Minibinder design against an Aeromonas NERD domain-containing protein

A tryptophan on a strand marks the binding site on this target, a NERD domain-containing protein from Aeromonas. Around it lie charged side chains and a loop bearing tyrosine, histidine and several small residues.

Target sequence: MQVFLDQLMDRLHRRYTHIFSNYYPAHGSTGFTERNLTNNFVSAMESLYPGTSFSWFEAPICTTDNKHLDAVVFTETEVFFIEAKRFTAPQSKTHSIRNDLERMQSAESQKLIELGLLKPIKRQRYAVVLADVWTETKGKRQIFETWPACLEDESFFYAKTIEFAELPIEGEWKKNYKILVAIKALP

Starting 90-residue minibinder: GGRMSLEELKKLTAEFVEIGRAMGEDEEERLESEIYREVRAFVEGFSLEVLKSALEYLEDAMETADDAAFIALSFTYRTVLEVYDFKKMQ

Predicted starting complex, target first:
Amino acid sequence: MQVFLDQLMDRLHRRYTHIFSNYYPAHGSTGFTERNLTNNFVSAMESLYPGTSFSWFEAPICTTDNKHLDAVVFTETEVFFIEAKRFTAPQSKTHSIRNDLERMQSAESQKLIELGLLKPIKRQRYAVVLADVWTETKGKRQIFETWPACLEDESFFYAKTIEFAELPIEGEWKKNYKILVAIKALP
Amino acid sequence: GGRMSLEELKKLTAEFVEIGRAMGEDEEERLESEIYREVRAFVEGFSLEVLKSALEYLEDAMETADDAAFIALSFTYRTVLEVYDFKKMQ
């Protein structure tokens, strides 16, 4: 698992290096969105499972309201439940992430997501938290510096930060923009 | 001139800080869009020197801002930074 996740982070970093060599990373609501974080992560993951993985964007996680996961990725042996957040308001976003994680742990929600599987293969379940942050202030720097501990959940077994300061391109944004990943097992 | 342009940006920024104080958390994306549109158009003609001075001002302002002011200041900072970065590439 660790070697795979390290390869995944390298793929994600290379994918973003290509993007940022061609397009400026963010400028408000007209720039890249949380959906772009999700798509880039899912694309990097599927590239490591060619022909044996598939994904479901905006997957319904509750039958009694309109809650959806940003994505689900199925492999032959795993299922990844994925939520993406942009840290514009750090405290409200950490609360939102914890709520999403509680929903992912629900056996009812897991059953809903997995109901349509044609093959009864038992899969190991993982929760993935994706985020981006601009570290121009103390509160946002603290999110980056304490990742994933700022989520107040000790069960994350993998966490990584992706930085762009060393990219051979011009841009002062490279000092501030970070991508954050944290992964935990689900029951 | 440059000094005059920076003082005008400070006034525009103060206006957005007050607008942001009146907004709820669910209005942050709208505030961000309005700031981007207005500030980008305003600073697009600034020299690199004036843009750098603006960034320094905004960095200082964000370090001492309360939570309500910080949101508008950070969106303004990112907008000015974008214009600075694009102009530096030219």

All structures here are modelled, and every effect on binding is predicted from them rather than measured. The binder meets the target through helices 2, 3 and 4. Each design is made from, and compared with, the running best, initially the starting sequence.

Design 1. R78V with E82Q is disfavored by the calculation. On binder helix 4, Arg78 lies against target Trp134, near the like charges of Arg86 and Lys140, while Glu82 rests on target Tyr24 and His27. The variant cannot be placed reliably, so neither substitution can be singled out.

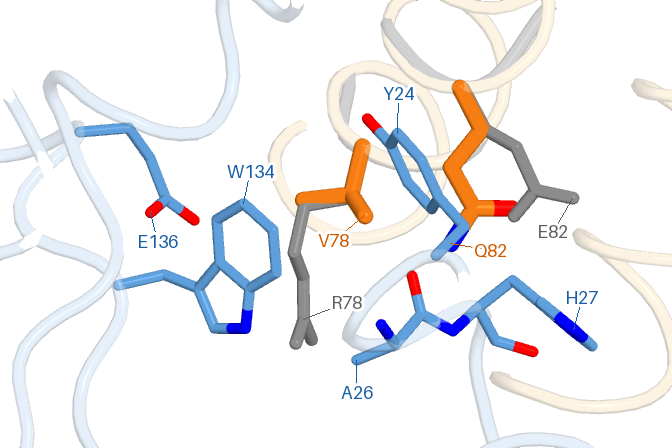
E82Q and R78V, overlaid on the earlier pose, with old side chains gray, new ones orange, and target residues including Tyr24, His27 and Trp134 blue. In every panel, a dashed line is a polar contact in that particular model; the text follows the consensus of the predictions, so the two can differ.

Design 2. E63Q with R78V scores below the running best. Binder Glu63, on helix 3, gives up the charge behind its salt bridge to target Arg141, and valine has less reach toward target Trp134 than arginine. The new contacts are uncertain.

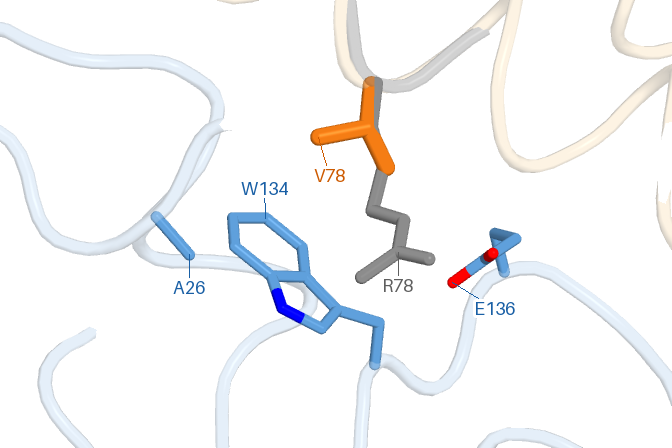
R78V, overlaid on the earlier pose, near target Trp134 and Glu136.

Design 3. The calculation disfavors Y36N with E82V. Binder Tyr36, on helix 2, packs against and hydrogen-bonds to target His27, which binder Glu82 also touches. No dependable arrangement emerges, but shortening both side chains may leave that histidine uncovered.

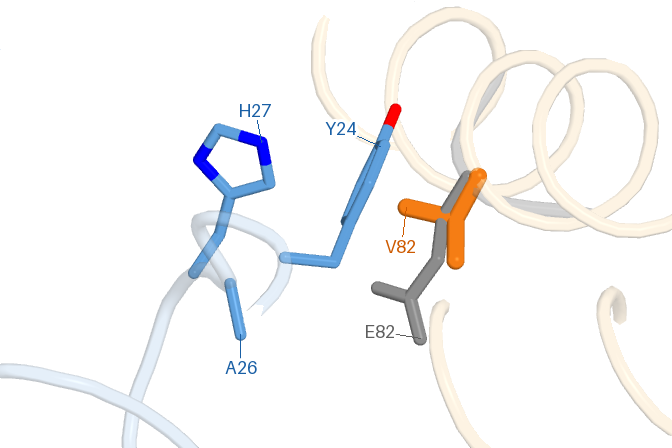
E82V beside target Tyr24, Ala26 and His27.

Design 4. D85R alone scores below the running best. Binder Asp85, on helix 4, hydrogen-bonds to target Tyr24 and the backbone of Glu172 and Trp173. A compact carboxylate suits backbone amides, whereas arginine is a long donor, which plausibly explains why the variant finds no clear placement.

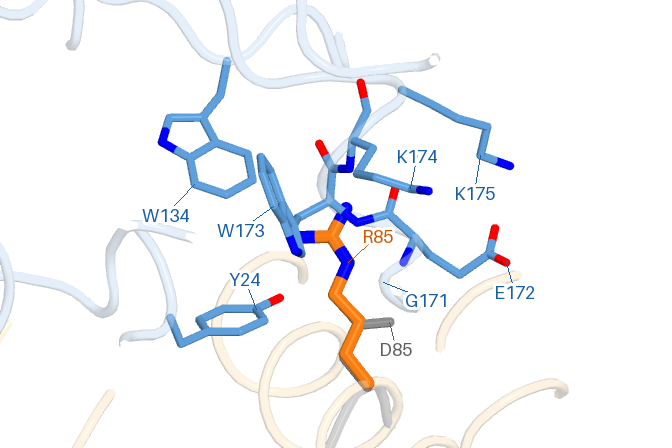
D85R, overlaid on the earlier pose, near target Tyr24, Glu172 and Trp173.

Design 5. R78M is disfavored. Methionine removes the binder's positive charge near target Arg86 and Lys140 and could in principle still cover Trp134, yet the complex becomes uncertain. The original contacts do not explain the preference for arginine.

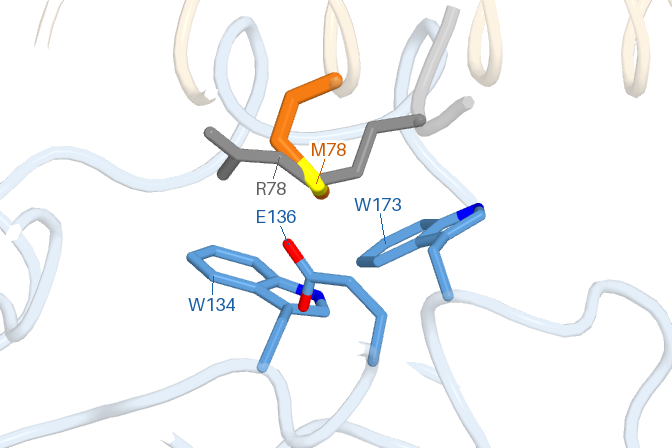
R78M beside target Trp134, Glu136 and Trp173.

Design 6. E82H scores about level with the running best and is not carried forward. Histidine lies against target Tyr24 and His27 just as glutamate does, suggesting that binder position 82 does not need a negative charge.

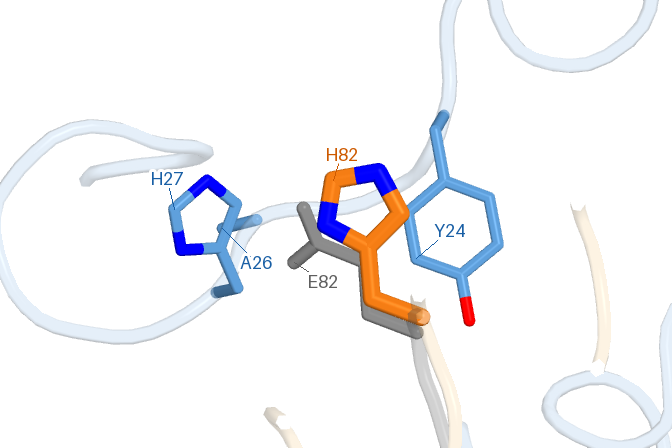
E82H beside target Tyr24, Ala26 and His27.

Design 7. Together, E25D, E82L and D85S are disfavored. Binder Glu25, in a loop, only grazes target Ser92. Leucine makes position 82 nonpolar, and serine probably cannot span target Tyr24 and the Glu172 backbone as Asp85 does. Without a reliable model, the cause stays open.

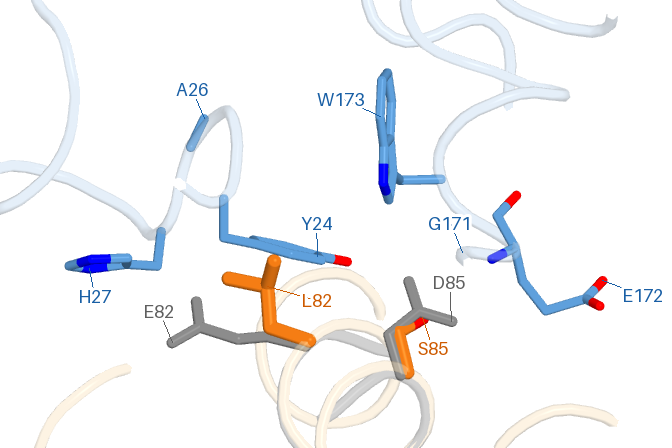
D85S and E82L, overlaid on the earlier pose, near target Tyr24, His27 and Glu172.

Design 8. E82D scores below the running best. Aspartate keeps the charge but is one carbon shorter, and the binder's placement becomes unclear. Since histidine is tolerated, reach toward target Tyr24 and His27 seems to matter more than charge.

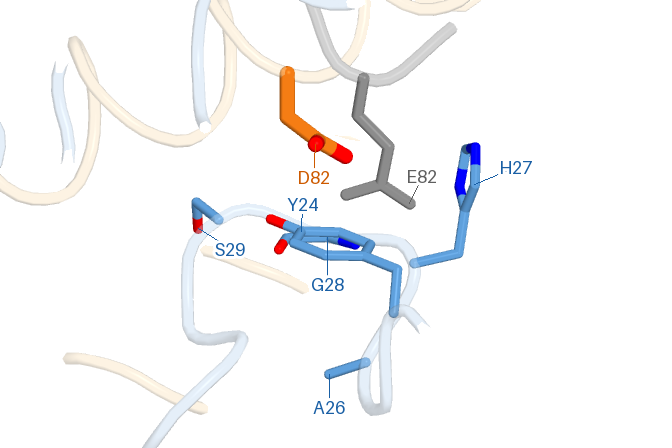
E82D beside target Tyr24 and Ala26 through Ser29.

Design 9. The calculation disfavors R78V with L81I. Binder Arg78 covers target Trp134, and Leu81, a turn along helix 4, touches target Glu172 and Trp173. Both replacements branch near the backbone, which may disturb the helix or its packing, though their contacts are unresolved.

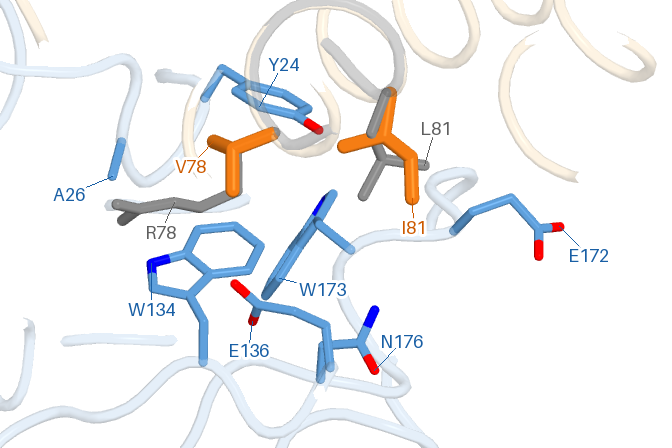
R78V and L81I, overlaid on the earlier pose, near target Trp134, Glu172 and Trp173.

Design 10. Y36D with K88L scores below the running best. The binder loses both the ring that meets target His27 and the helix 4 lysine that forms a salt bridge with target Glu172. Either loss could matter, and no trustworthy arrangement emerges.

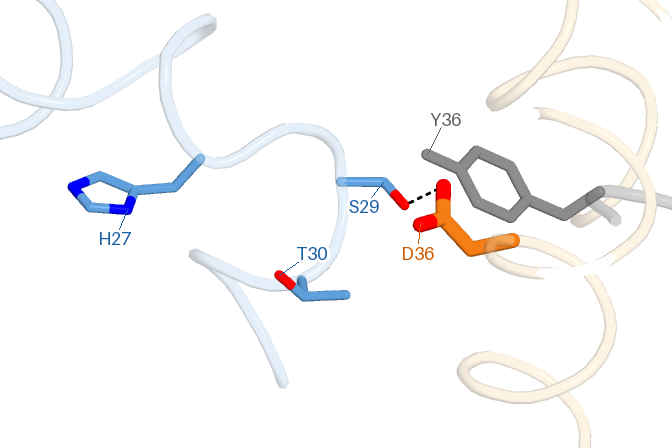
Y36D beside target His27, Ser29 and Thr30.

Design 11. The combination of Y36F, R78E and D85N is disfavored. Phenylalanine lacks a hydroxyl to offer target His27, and asparagine alters the hydrogen bonding of binder position 85. Glu78 might complement target Arg86 and Lys140, but the model is too uncertain to show such pairing.

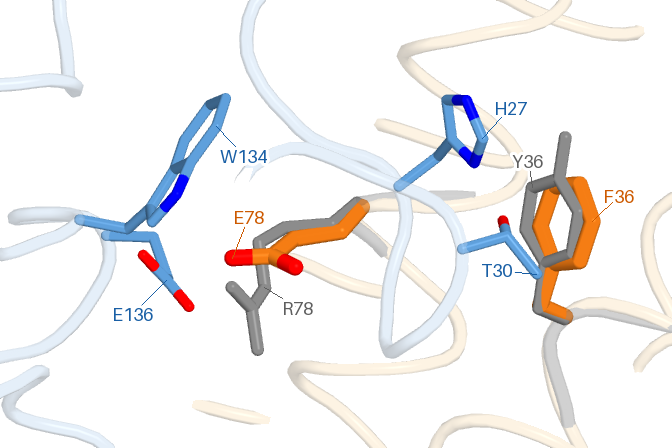
R78E and Y36F, overlaid on the earlier pose, near target His27 and Trp134.

Design 12. E63P with D85N scores below the running best. Proline removes the salt bridge to target Arg141 and may distort helix 3. Asparagine swaps an acceptor oxygen for a donor group, possibly a poorer match for the target backbone at Glu172 and Trp173. The new contacts cannot be assigned.

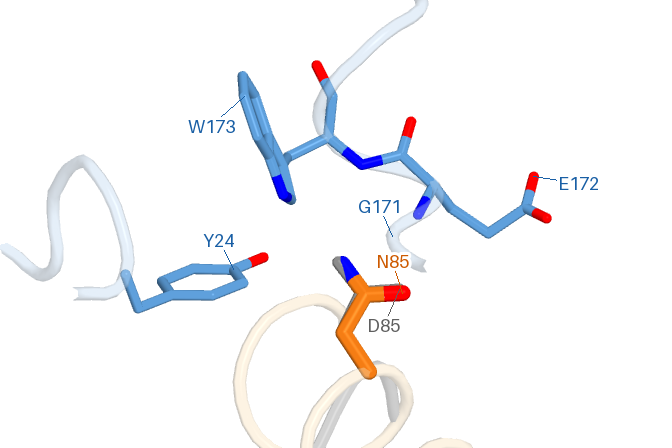
D85N, overlaid on the earlier pose, near target Tyr24, Glu172 and Trp173.

Design 13. M62E with E82Q is strongly favored by the calculation and becomes the running best. Binder Gln82 stays against target Tyr24 and trades His27 packing for hydrogen bonds to the backbone of Ala26 and Ser29; unlike a carboxylate, its amide can donate as well as accept. On helix 3, Glu62 keeps methionine's contacts with target Glu136 and Thr137 and adds a salt bridge to Lys140, despite the like charge of Glu136. Elsewhere, binder Glu32 gains hydrogen bonds to target Ser29 and Thr30, while binder Phe70 leaves Thr137. Neither substitution is tested alone, so the gain belongs to the pair.

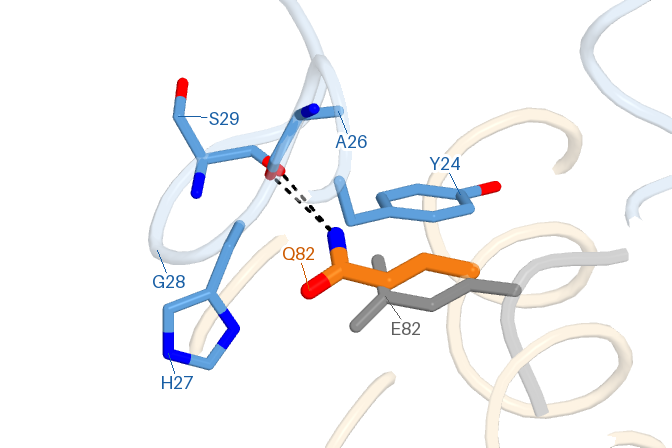
E82Q beside target Tyr24, Ala26, His27 and Ser29.

Design 14. E28Q, F75S and D85I together score far below the running best. Binder Glu28, on helix 2, hydrogen-bonds to target Thr88 and pairs with Lys93, while Phe75, on helix 4, covers target Thr30 and Thr88. The variant sheds that charge, that ring and the Asp85 carboxylate at once, and has no reliable placement.

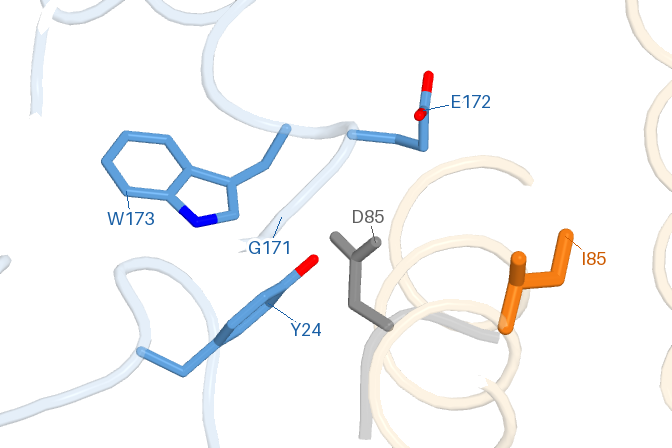
D85I, overlaid on the earlier pose, near target Tyr24, Glu172 and Trp173.

Design 15. Y77W scores above the running best and is carried forward. Tyrosine at this helix 4 position touches only target Glu136, whereas tryptophan also reaches Trp134 and Asn176. The larger ring probably helps by covering more of this surface.

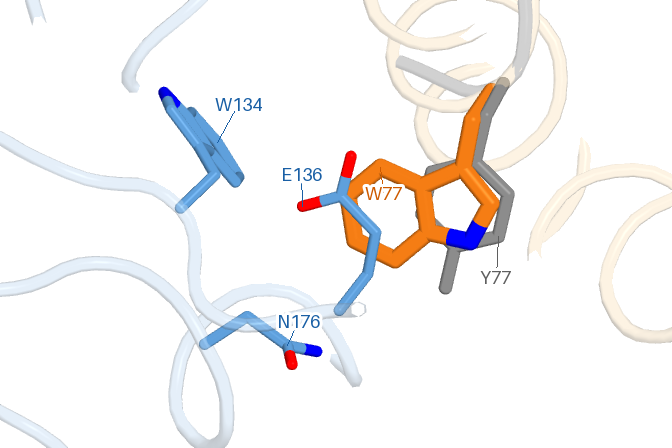
Y77W beside target Trp134, Glu136 and Asn176.

Design 16. The calculation strongly disfavors E62R with D67S. Binder Glu62 lies against target Glu136 and Thr137, while Asp67, on helix 4, merely brushes target Ala89, Gln91 and Ser92. Arginine might crowd the site or repel target Lys140, but the complex is unresolved and D67S may contribute.

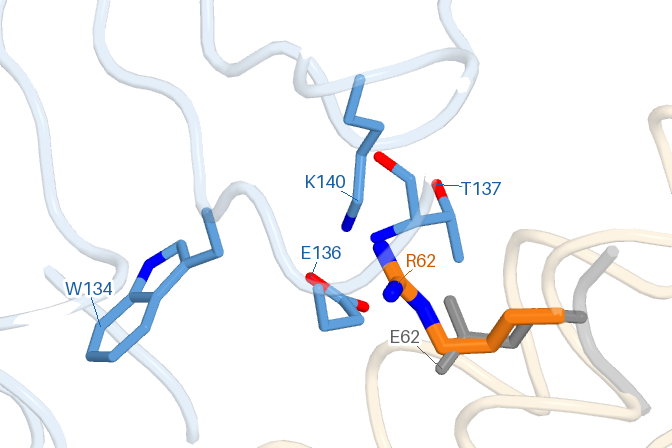
E62R, overlaid on the earlier pose, near target Glu136, Thr137 and Lys140.

Design 17. S33D, Y36H and K88A are favored together, and all enter the running best. On helix 2, Ser33 has no consistent contact by this stage, whereas Asp33 hydrogen-bonds to the side chain and backbone of target Ser29. Binder position 36 shifts from target Gly28 and Ser29 to His27 and Gly28. Ala88 gives up the salt bridge to target Glu172 and hardly reaches Glu170. Binder Glu29 and Glu32 gain packing on target Ser29, though Glu32 loses its hydrogen bonds to that loop. A closer fit of helix 2 may outweigh the losses, but no substitution is isolated.

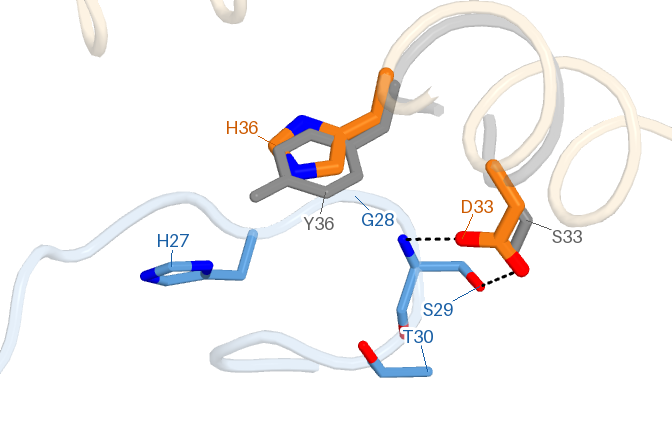
Y36H and S33D beside target His27 through Thr30.

Design 18. E29Q with E62T scores far below the running best. On helix 2, Gln29 touches target Ser29 as glutamate does. The shorter Thr62 keeps target Thr137 but loses Glu136. Binder Phe70 regains target Thr137, while binder Glu28 loses its packing on target Thr88 and its salt bridge to Lys93. These losses may outweigh any relief of repulsion at position 62.

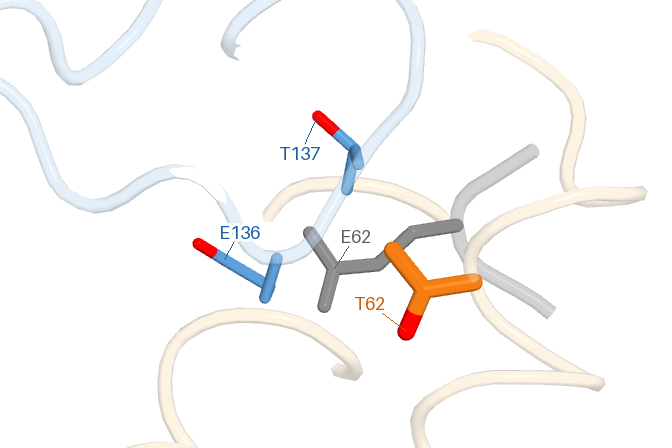
E62T beside target Glu136 and Thr137.

The best overall is design 17, which carries S33D, Y36H, M62E, Y77W, E82Q and K88A. It scores far above the start, and its interface is predicted with confidence.

Final sequence: GGRMSLEELKKLTAEFVEIGRAMGEDEEERLEDEIHREVRAFVEGFSLEVLKSALEYLEDAEETADDAAFIALSFTWRTVLQVYDFKAMQ

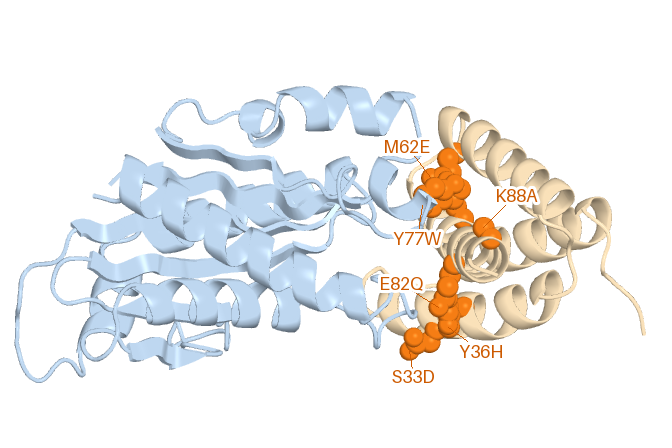
The final complex, with the target pale blue, the binder pale orange and side chains that differ from the start as orange spheres.

The predictions favor a binder whose helix 4 combines broad packing with well-placed hydrogen bonds. Binder Trp77, Arg78 and Leu81 surround target Trp134, with the larger ring preferred at 77 and arginine preferred over methionine at 78. Position 85 suits a short carboxylate that links target Tyr24 to the backbone of Glu172 and Trp173. Position 82 suits a polar side chain longer than aspartate; in the final model, glutamine touches target Tyr24 and hydrogen-bonds to His27.

On helices 2 and 3, where the evidence comes from combined substitutions, the predictions favor Glu28 by target Thr88 and Lys93, Asp33 by target Ser29, His36 by target His27, and Glu62 against target Glu136 and Thr137, although its salt bridge to Lys140 does not persist. They argue against replacing binder Arg78 or Asp85, shortening position 82, or removing a charge merely because a like charge lies nearby.